The target is a transposase family protein from Ligilactobacillus hayakitensis.

Target sequence: MSNNIKYITGIKDNHIVLDKSKDKFSEFVDFTVLNCVQNFNSPKRCPNCGFNMIKNGKTPQVLILCPKMAAKPLYMGIRKQKFICKNCHSTRVFPILGVEEHCSISNYVKQQIVVNFKRTTSMKDTAFEYSVSSNTVQRCLESTEDTLNRVKKSLPNAIA

Starting binder sequence: NFFLFLMFLLIDIKETQVSLEEFERRMREVLDMLSRFEREEEERIRRSGGSREELRRLARETMKFLSMFFDVMEEFEEREEEEEEEQ

A model of the two together, with the target as the first chain:
Amino acid sequence: MSNNIKYITGIKDNHIVLDKSKDKFSEFVDFTVLNCVQNFNSPKRCPNCGFNMIKNGKTPQVLILCPKMAAKPLYMGIRKQKFICKNCHSTRVFPILGVEEHCSISNYVKQQIVVNFKRTTSMKDTAFEYSVSSNTVQRCLESTEDTLNRVKKSLPNAIA
Amino acid sequence: NFFLFLMFLLIDIKETQVSLEEFERRMREVLDMLSRFEREEEERIRRSGGSREELRRLARETMKFLSMFFDVMEEFEEREEEEEEEQ
């Protein structure tokens, strides 16, 4: 029950909650934003030196593409918690489970794009269904193929 | 009105004292009903010309319902914490 947004976003990270300082949704002409923040209730330790880190503000809102809602693109608008180590002055933002670093599309949506294309759907139709460009569809497909090729190369001789 | 029906279901879930498992099951059922309704409505609207006004109205009603959905979930979590001491 601690991650109420997973039912809409497909993002299963218990540190993400609705941003109570805003309306739950921000509606724009071409898309909708679900307003969220990343909360941590327990101390974080510095990966460099092991000392406790302190909270150091939040990032600006970043948009992560989720499955569409009511025939419009839906984004999770997330402000991530920034941390700083008092000992070594290292700064860090912790990742969101189900979203790769520096990525604006959730892993859930990336998986759905690949599944949809494999059903012999055109690149154009897949891009339309998930509110992404055809280049994004191609990148998702290439990423899946690269993973499969790595697995094939790591298997010895007779199974290669 | 289908949104009114879904809202009544949320109210019934909110007012019924059930286990966490039963609460989650009922809340998932409500979302499944919404999802099926939205797919059907989107198809109907697009077959009739893809009216921007109808799509905007669908989005507005969906956001209202989901806001209530989140409120019901939050209230259930608060009630669970309080009721642990009312045995």

Every structure and binding effect described here is a computed prediction, and none has been measured.

## Round 1

In the binder's third helix, M63 lies against target F25, E27 and T32, while V30, in the second helix, has no steady target contact. Does V30L+M63V weaken or strengthen the association?

It strengthens it, by prediction, and this variant becomes the parent sequence. V63 keeps target F25 and E27 but gives up T32, and L30 stays out of contact. A compact side chain may fit better at 63, though either substitution could be responsible.

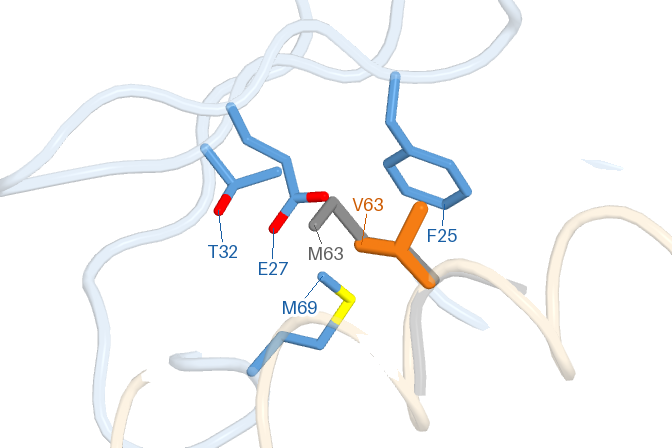
M63V beside target F25, E27, T32 and M69, with the old side chain gray, the new one orange and target residues blue. Dashes in these pictures mark polar contacts in a single prediction; a bond that most other predictions lack is treated as absent in the text.

## Round 2

Binder E24 grazes target Y7, and binder L55 grazes target A71. Suppose E24K+L55Y were introduced. What would happen to binding?

Probably little change, so the parent sequence stays. The lysine finds no steady partner, while the tyrosine rests on target A71. Binder D32 gains a hydrogen bond to target Y7 and binder E38 loses one to the backbone of target A70, so gains and losses may cancel.

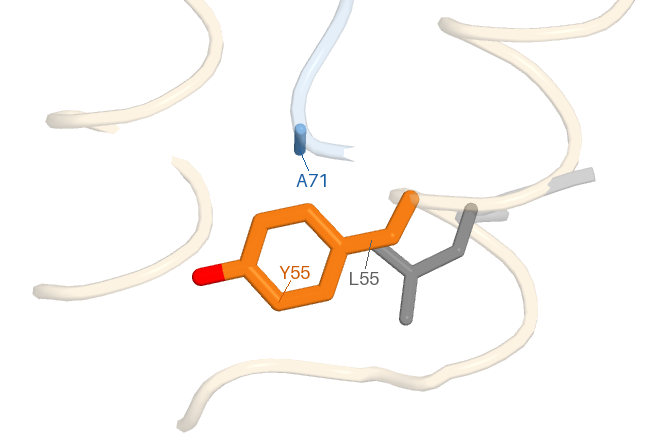
L55Y with target A71.

## Round 3

R28 and L31, in the binder's second helix, both lean on target Y7. Give me a call on R28F+L31W: keep, cut, or indifferent?

Cut; predicted binding worsens sharply. Both new rings meet target Y7 and the tryptophan also reaches I8, but binder M73 loses Y7. Two bulky aromatics may crowd this patch.

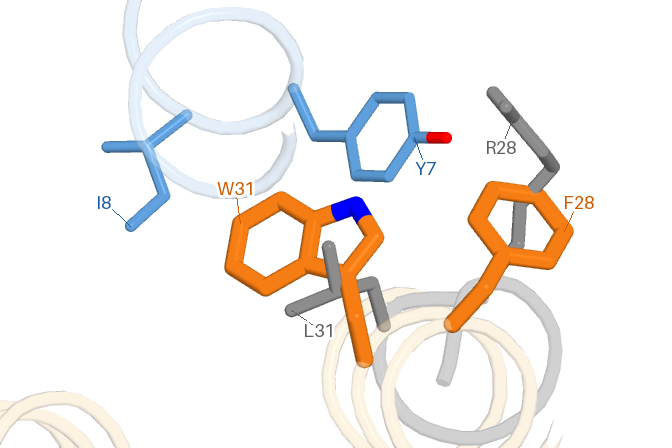
L31W and R28F with target Y7 and I8.

## Round 4

Binder T62 sits against M69 and A70 in a target loop, and binder E74 forms a salt bridge with target K20. So if I introduce T62F+E74M, does binding go down?

Yes, it is predicted to drop steeply. F62 holds only target A70, and M74 merely brushes target L18 and K24. The ring may be too large for the loop, and neutral methionine cannot replace the charge pair.

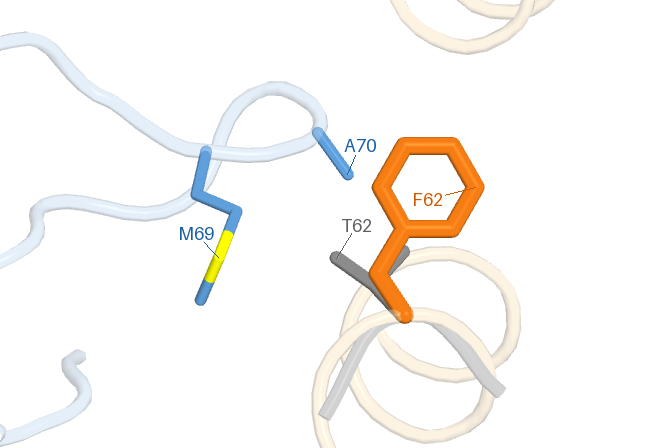
T62F with target M69 and A70.

## Round 5

Binder L58 touches target A70, and binder E74 pairs with target K20. Does L58I+E74K weaken or strengthen the association?

It weakens it greatly in the model. Neither new residue keeps a steady target contact. Isoleucine branches closer to the backbone than leucine and may miss the loop, while lysine would likely be repelled by target K20.

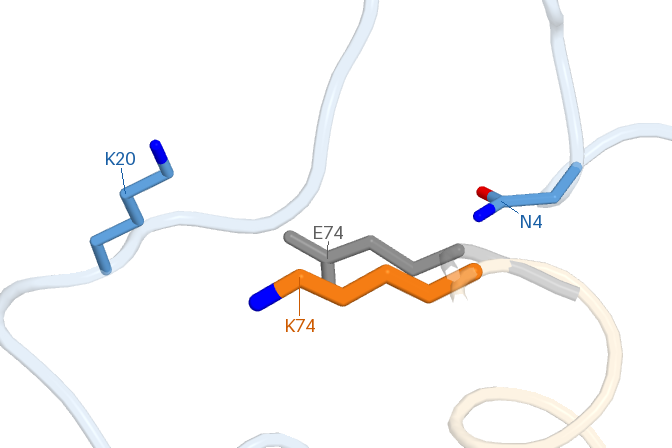
E74K with target N4 and K20.

## Round 6

Binder E38 touches target A70 and hydrogen-bonds to its backbone. Binder F70 nestles among target N4, I5, I8, L18, K24 and F25. Suppose we made E38K+F70Y. What would happen?

Binding would probably weaken a great deal. K38 only skims the loop, and binder E42 loses its salt bridge to target K68. Y70 hydrogen-bonds to the backbone of target N4 but loses I5, I8 and F25. Its hydroxyl may pull the ring away from those hydrophobic partners, and the added positive charge at 38 may sit poorly near the loop's lysines.

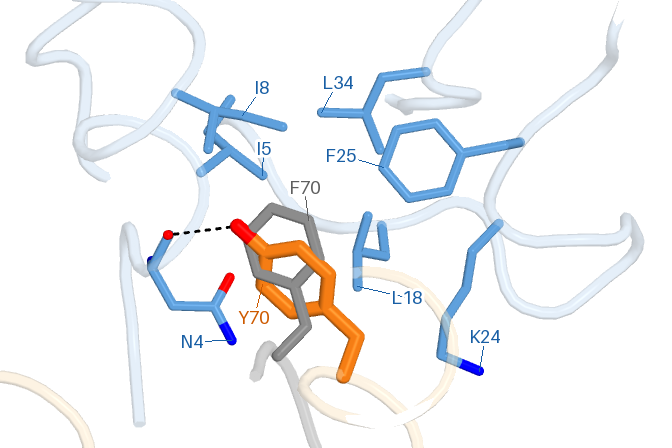
F70Y with target N4, I5, I8, L18, K24, F25 and L34.

## Round 7

Binder E38 bonds to the backbone of target A70, and binder E77 hydrogen-bonds to target S2. What is your call on E38Q+E77I: keep, cut, or indifferent?

Cut; computed binding is far worse. Q38 still touches target A70 and I77 meets target M1, but both hydrogen bonds are gone. Glutamine is close to glutamate in shape, so the charge may matter at 38, although the two substitutions cannot be judged separately.

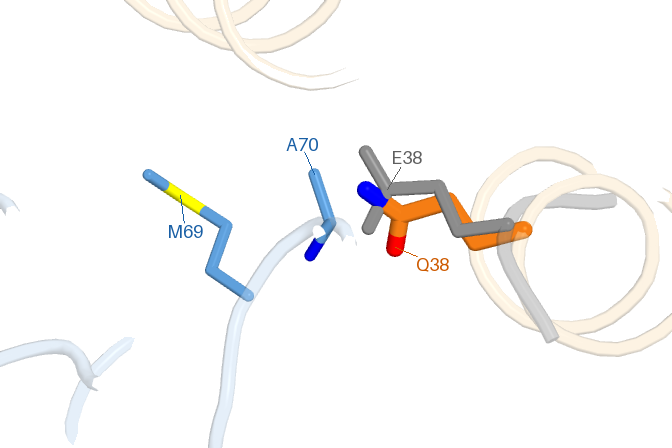
E38Q with target M69 and A70.

## Round 8

One helical turn from E38 and its bond to target A70, binder E42 pairs with target K68 and touches A71. If I introduce E38S+E42V, does binding go down?

Yes, the prediction falls a long way. S38 hardly reaches target A70, and V42 keeps A71 without the salt bridge. Short, neutral side chains seem a poor match for this positively charged loop.

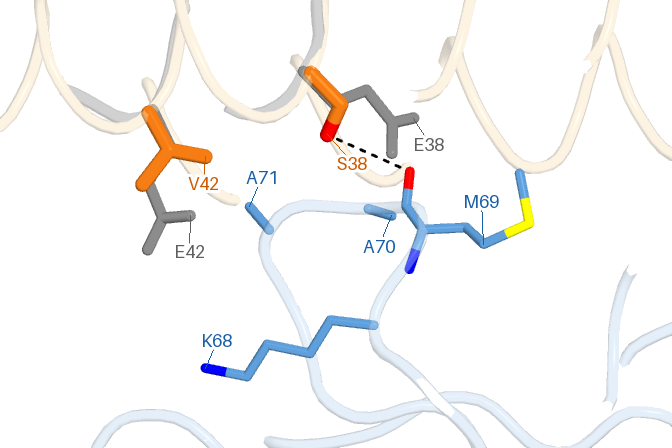
E42V and E38S with target K68, M69, A70 and A71.

## Round 9

Binder E24 grazes target Y7, and binder A59 lightly touches target E27, A70 and K72. Does E24V+A59R weaken or strengthen the association?

It is predicted to weaken it severely. The valine has no steady contact. R59 hydrogen-bonds to target T32 and the backbones of target F28 and F31, and lies against F28, V29 and K72. Meanwhile binder L31 loses target Y7, and binder E38 loses target A70. The long arginine may win its contacts by shifting the binder out of a better position.

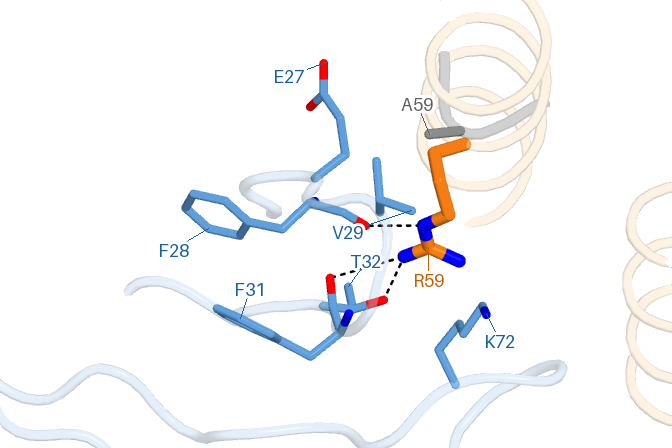
A59R with target E27, F28, V29, F31, T32 and K72, the old binder laid onto the new pose.

## Round 10

Binder S67 brushes target K24 and F25, near where binder F70 fills its largely hydrophobic pocket. Suppose S67D+F70V were introduced. What would binding do?

It would probably weaken. D67 rests on both target residues and gains a salt bridge with K24, but V70 keeps only K24. The new charge pair apparently cannot make up for the emptied pocket.

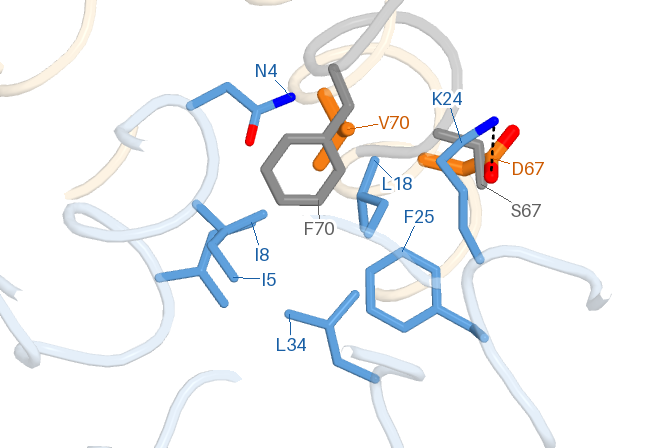
F70V and S67D with target N4, I5, I8, L18, K24, F25 and L34.

## Round 11

Binder E42 and E74 form salt bridges with target K68 and K20, respectively. Give me a call on E42Y+E74R: keep, cut, or indifferent?

Cut; predicted binding is much worse. The variant has no reliable modelled placement, so its contacts cannot be read. Removing two acidic partners of lysines, and making one positive, is a plausible cause.

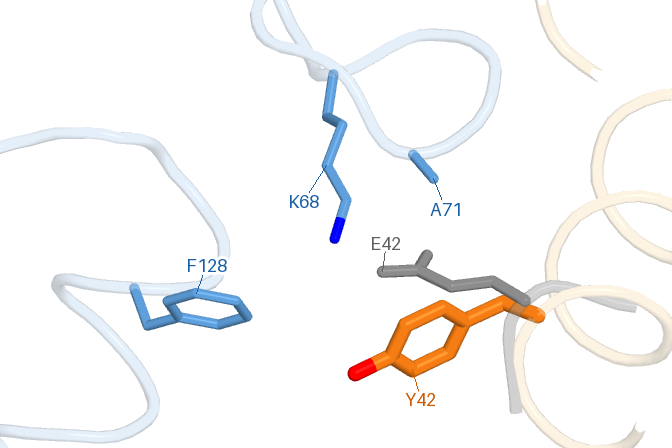
E42Y with target K68, A71 and F128, the variant laid onto the earlier design's pose.

## Round 12

Binder L66 lies among target I8, F25 and M69, and binder E77 bonds to target S2. So if I introduce L66A+E77L, does binding go down?

Yes, it is expected to drop. A66 retains only target F25, and L77 just skims target N4. Alanine probably leaves a gap between hydrophobic surfaces, and leucine cannot supply the side-chain hydrogen bond.

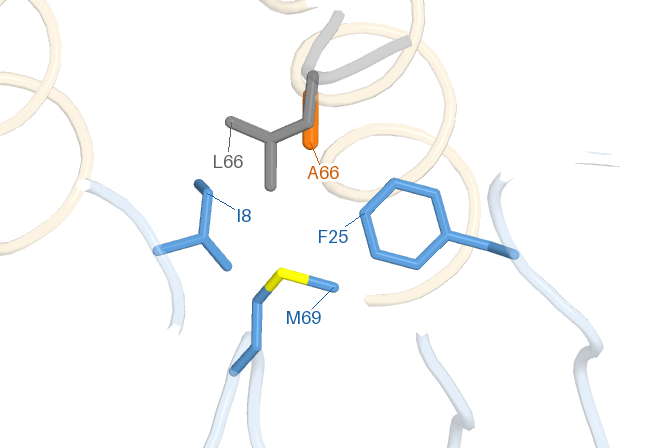
L66A with target I8, F25 and M69.

## Round 13

Binder E42 engages target K68 and A71, whereas binder F76 has no steady target contact. Does E42V+F76H weaken or strengthen the association?

It weakens it greatly, by prediction. V42 again keeps target A71 and loses K68, while H76 stays off the target. This points to the salt bridge, although histidine could also disturb the binder's own packing.

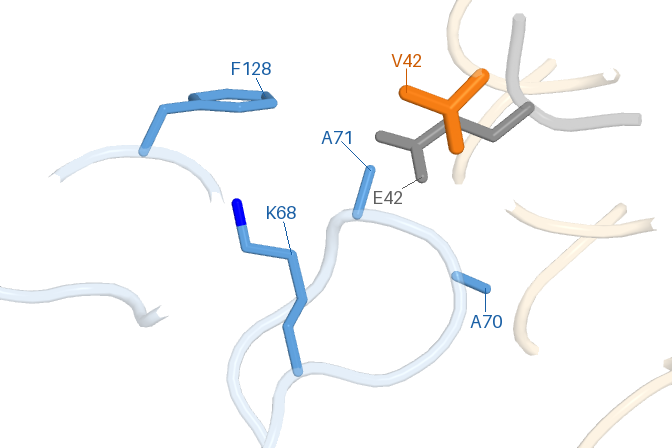
E42V with target K68, A70, A71 and F128.

## Round 14

Binder L58 rests on target A70, and binder L66 on target I8, F25 and M69. Suppose we made L58V+L66E. What would happen to binding?

It would probably weaken drastically. The model cannot place this binder with confidence. Burying a charge among hydrophobic residues at 66 is likely costly, and valine may be too short at 58.

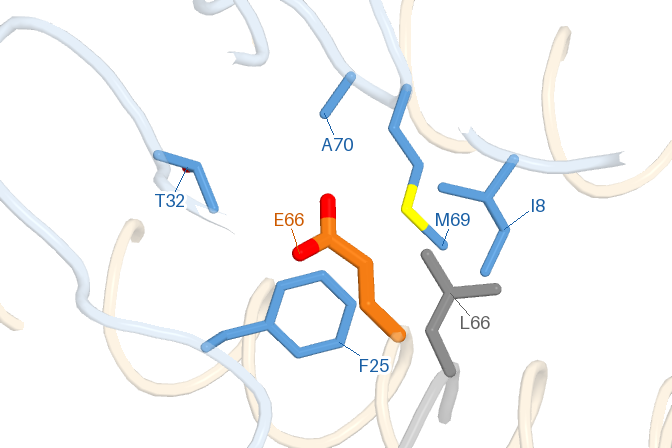
L66E with target I8, F25, T32, M69 and A70.

## Round 15

Binder L31 leans on target Y7, and binder R46 grazes target A71. Keep, cut, or indifferent on L31F+R46Y?

Cut; modelled binding worsens sharply. The phenylalanine meets target Y7 and I8, while Y46 has no steady contact. The contacts do not explain the loss, though both aromatics tried at 31 appear in much poorer variants, hinting at a size limit.

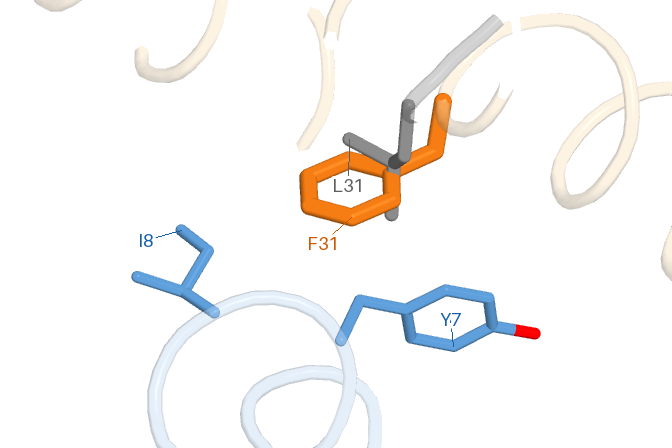
L31F with target Y7 and I8.

## Round 16

In the binder's third helix, R56 has no steady target contact, and M73 lies against target N4 and Y7. If I introduce R56D+M73T, does binding go down?

No, it is predicted to go up, and both substitutions are kept. D56 stays out of contact, and T73 touches target M1. Binder L31 gains target N4, binder D32 hydrogen-bonds to target Y7, and binder A59 meets target K72, though a couple of other contacts lapse. The smaller threonine may let the helices settle, or the added negative charge may suit the lysine-rich surface.

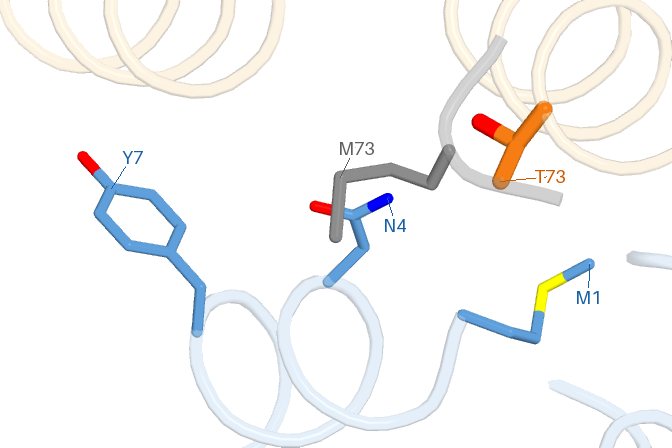
M73T with target M1, N4 and Y7.

## The resulting design

The best design overall carries V30L+R56D+M63V+M73T. It is predicted to bind far better than the starting binder, with a confidently modelled interface.

Its sequence: NFFLFLMFLLIDIKETQVSLEEFERRMRELLDMLSRFEREEEERIRRSGGSREELDRLARETVKFLSMFFDVTEEFEEREEEEEEEQ

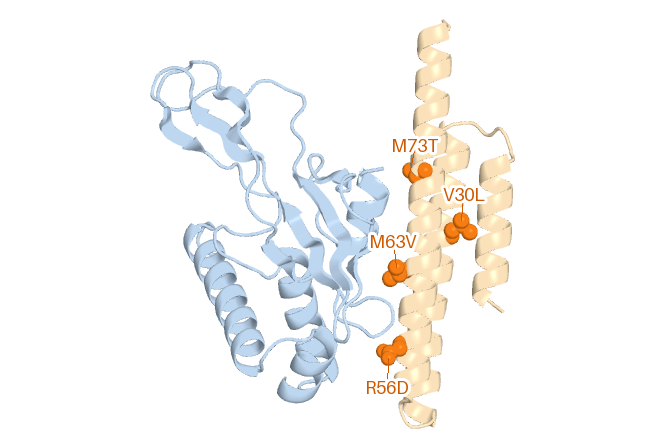
The whole final complex, with the target pale blue, the binder pale orange and side chains that differ from the start as orange spheres.

So what does this target want? Substitutions always came in pairs, so each preference is an inference. The predictions favor a hydrophobic center, with binder F70 among target I5, I8, L18 and F25, and binder L66 beside it. Shrinking either residue, or adding polarity there, accompanies weaker predicted binding.

Around that center they favor acidic residues. Binder E38 bonds to the backbone of target A70, and binder E42 pairs with target K68. Binder D71 and E74 pair with target K24 in the final model, and binder E77 bonds to the target's N-terminus.

Elsewhere they favor modest side chains: binder L31 against target Y7, binder L58, A59 and T62 along the target loop from M69 to K72, and compact V63 and T73. They argue against aromatics at binder positions 31 and 62, arginine at 59, and neutralizing or reversing the glutamates at 38, 42, 74 and 77, even when the replacement makes new contacts.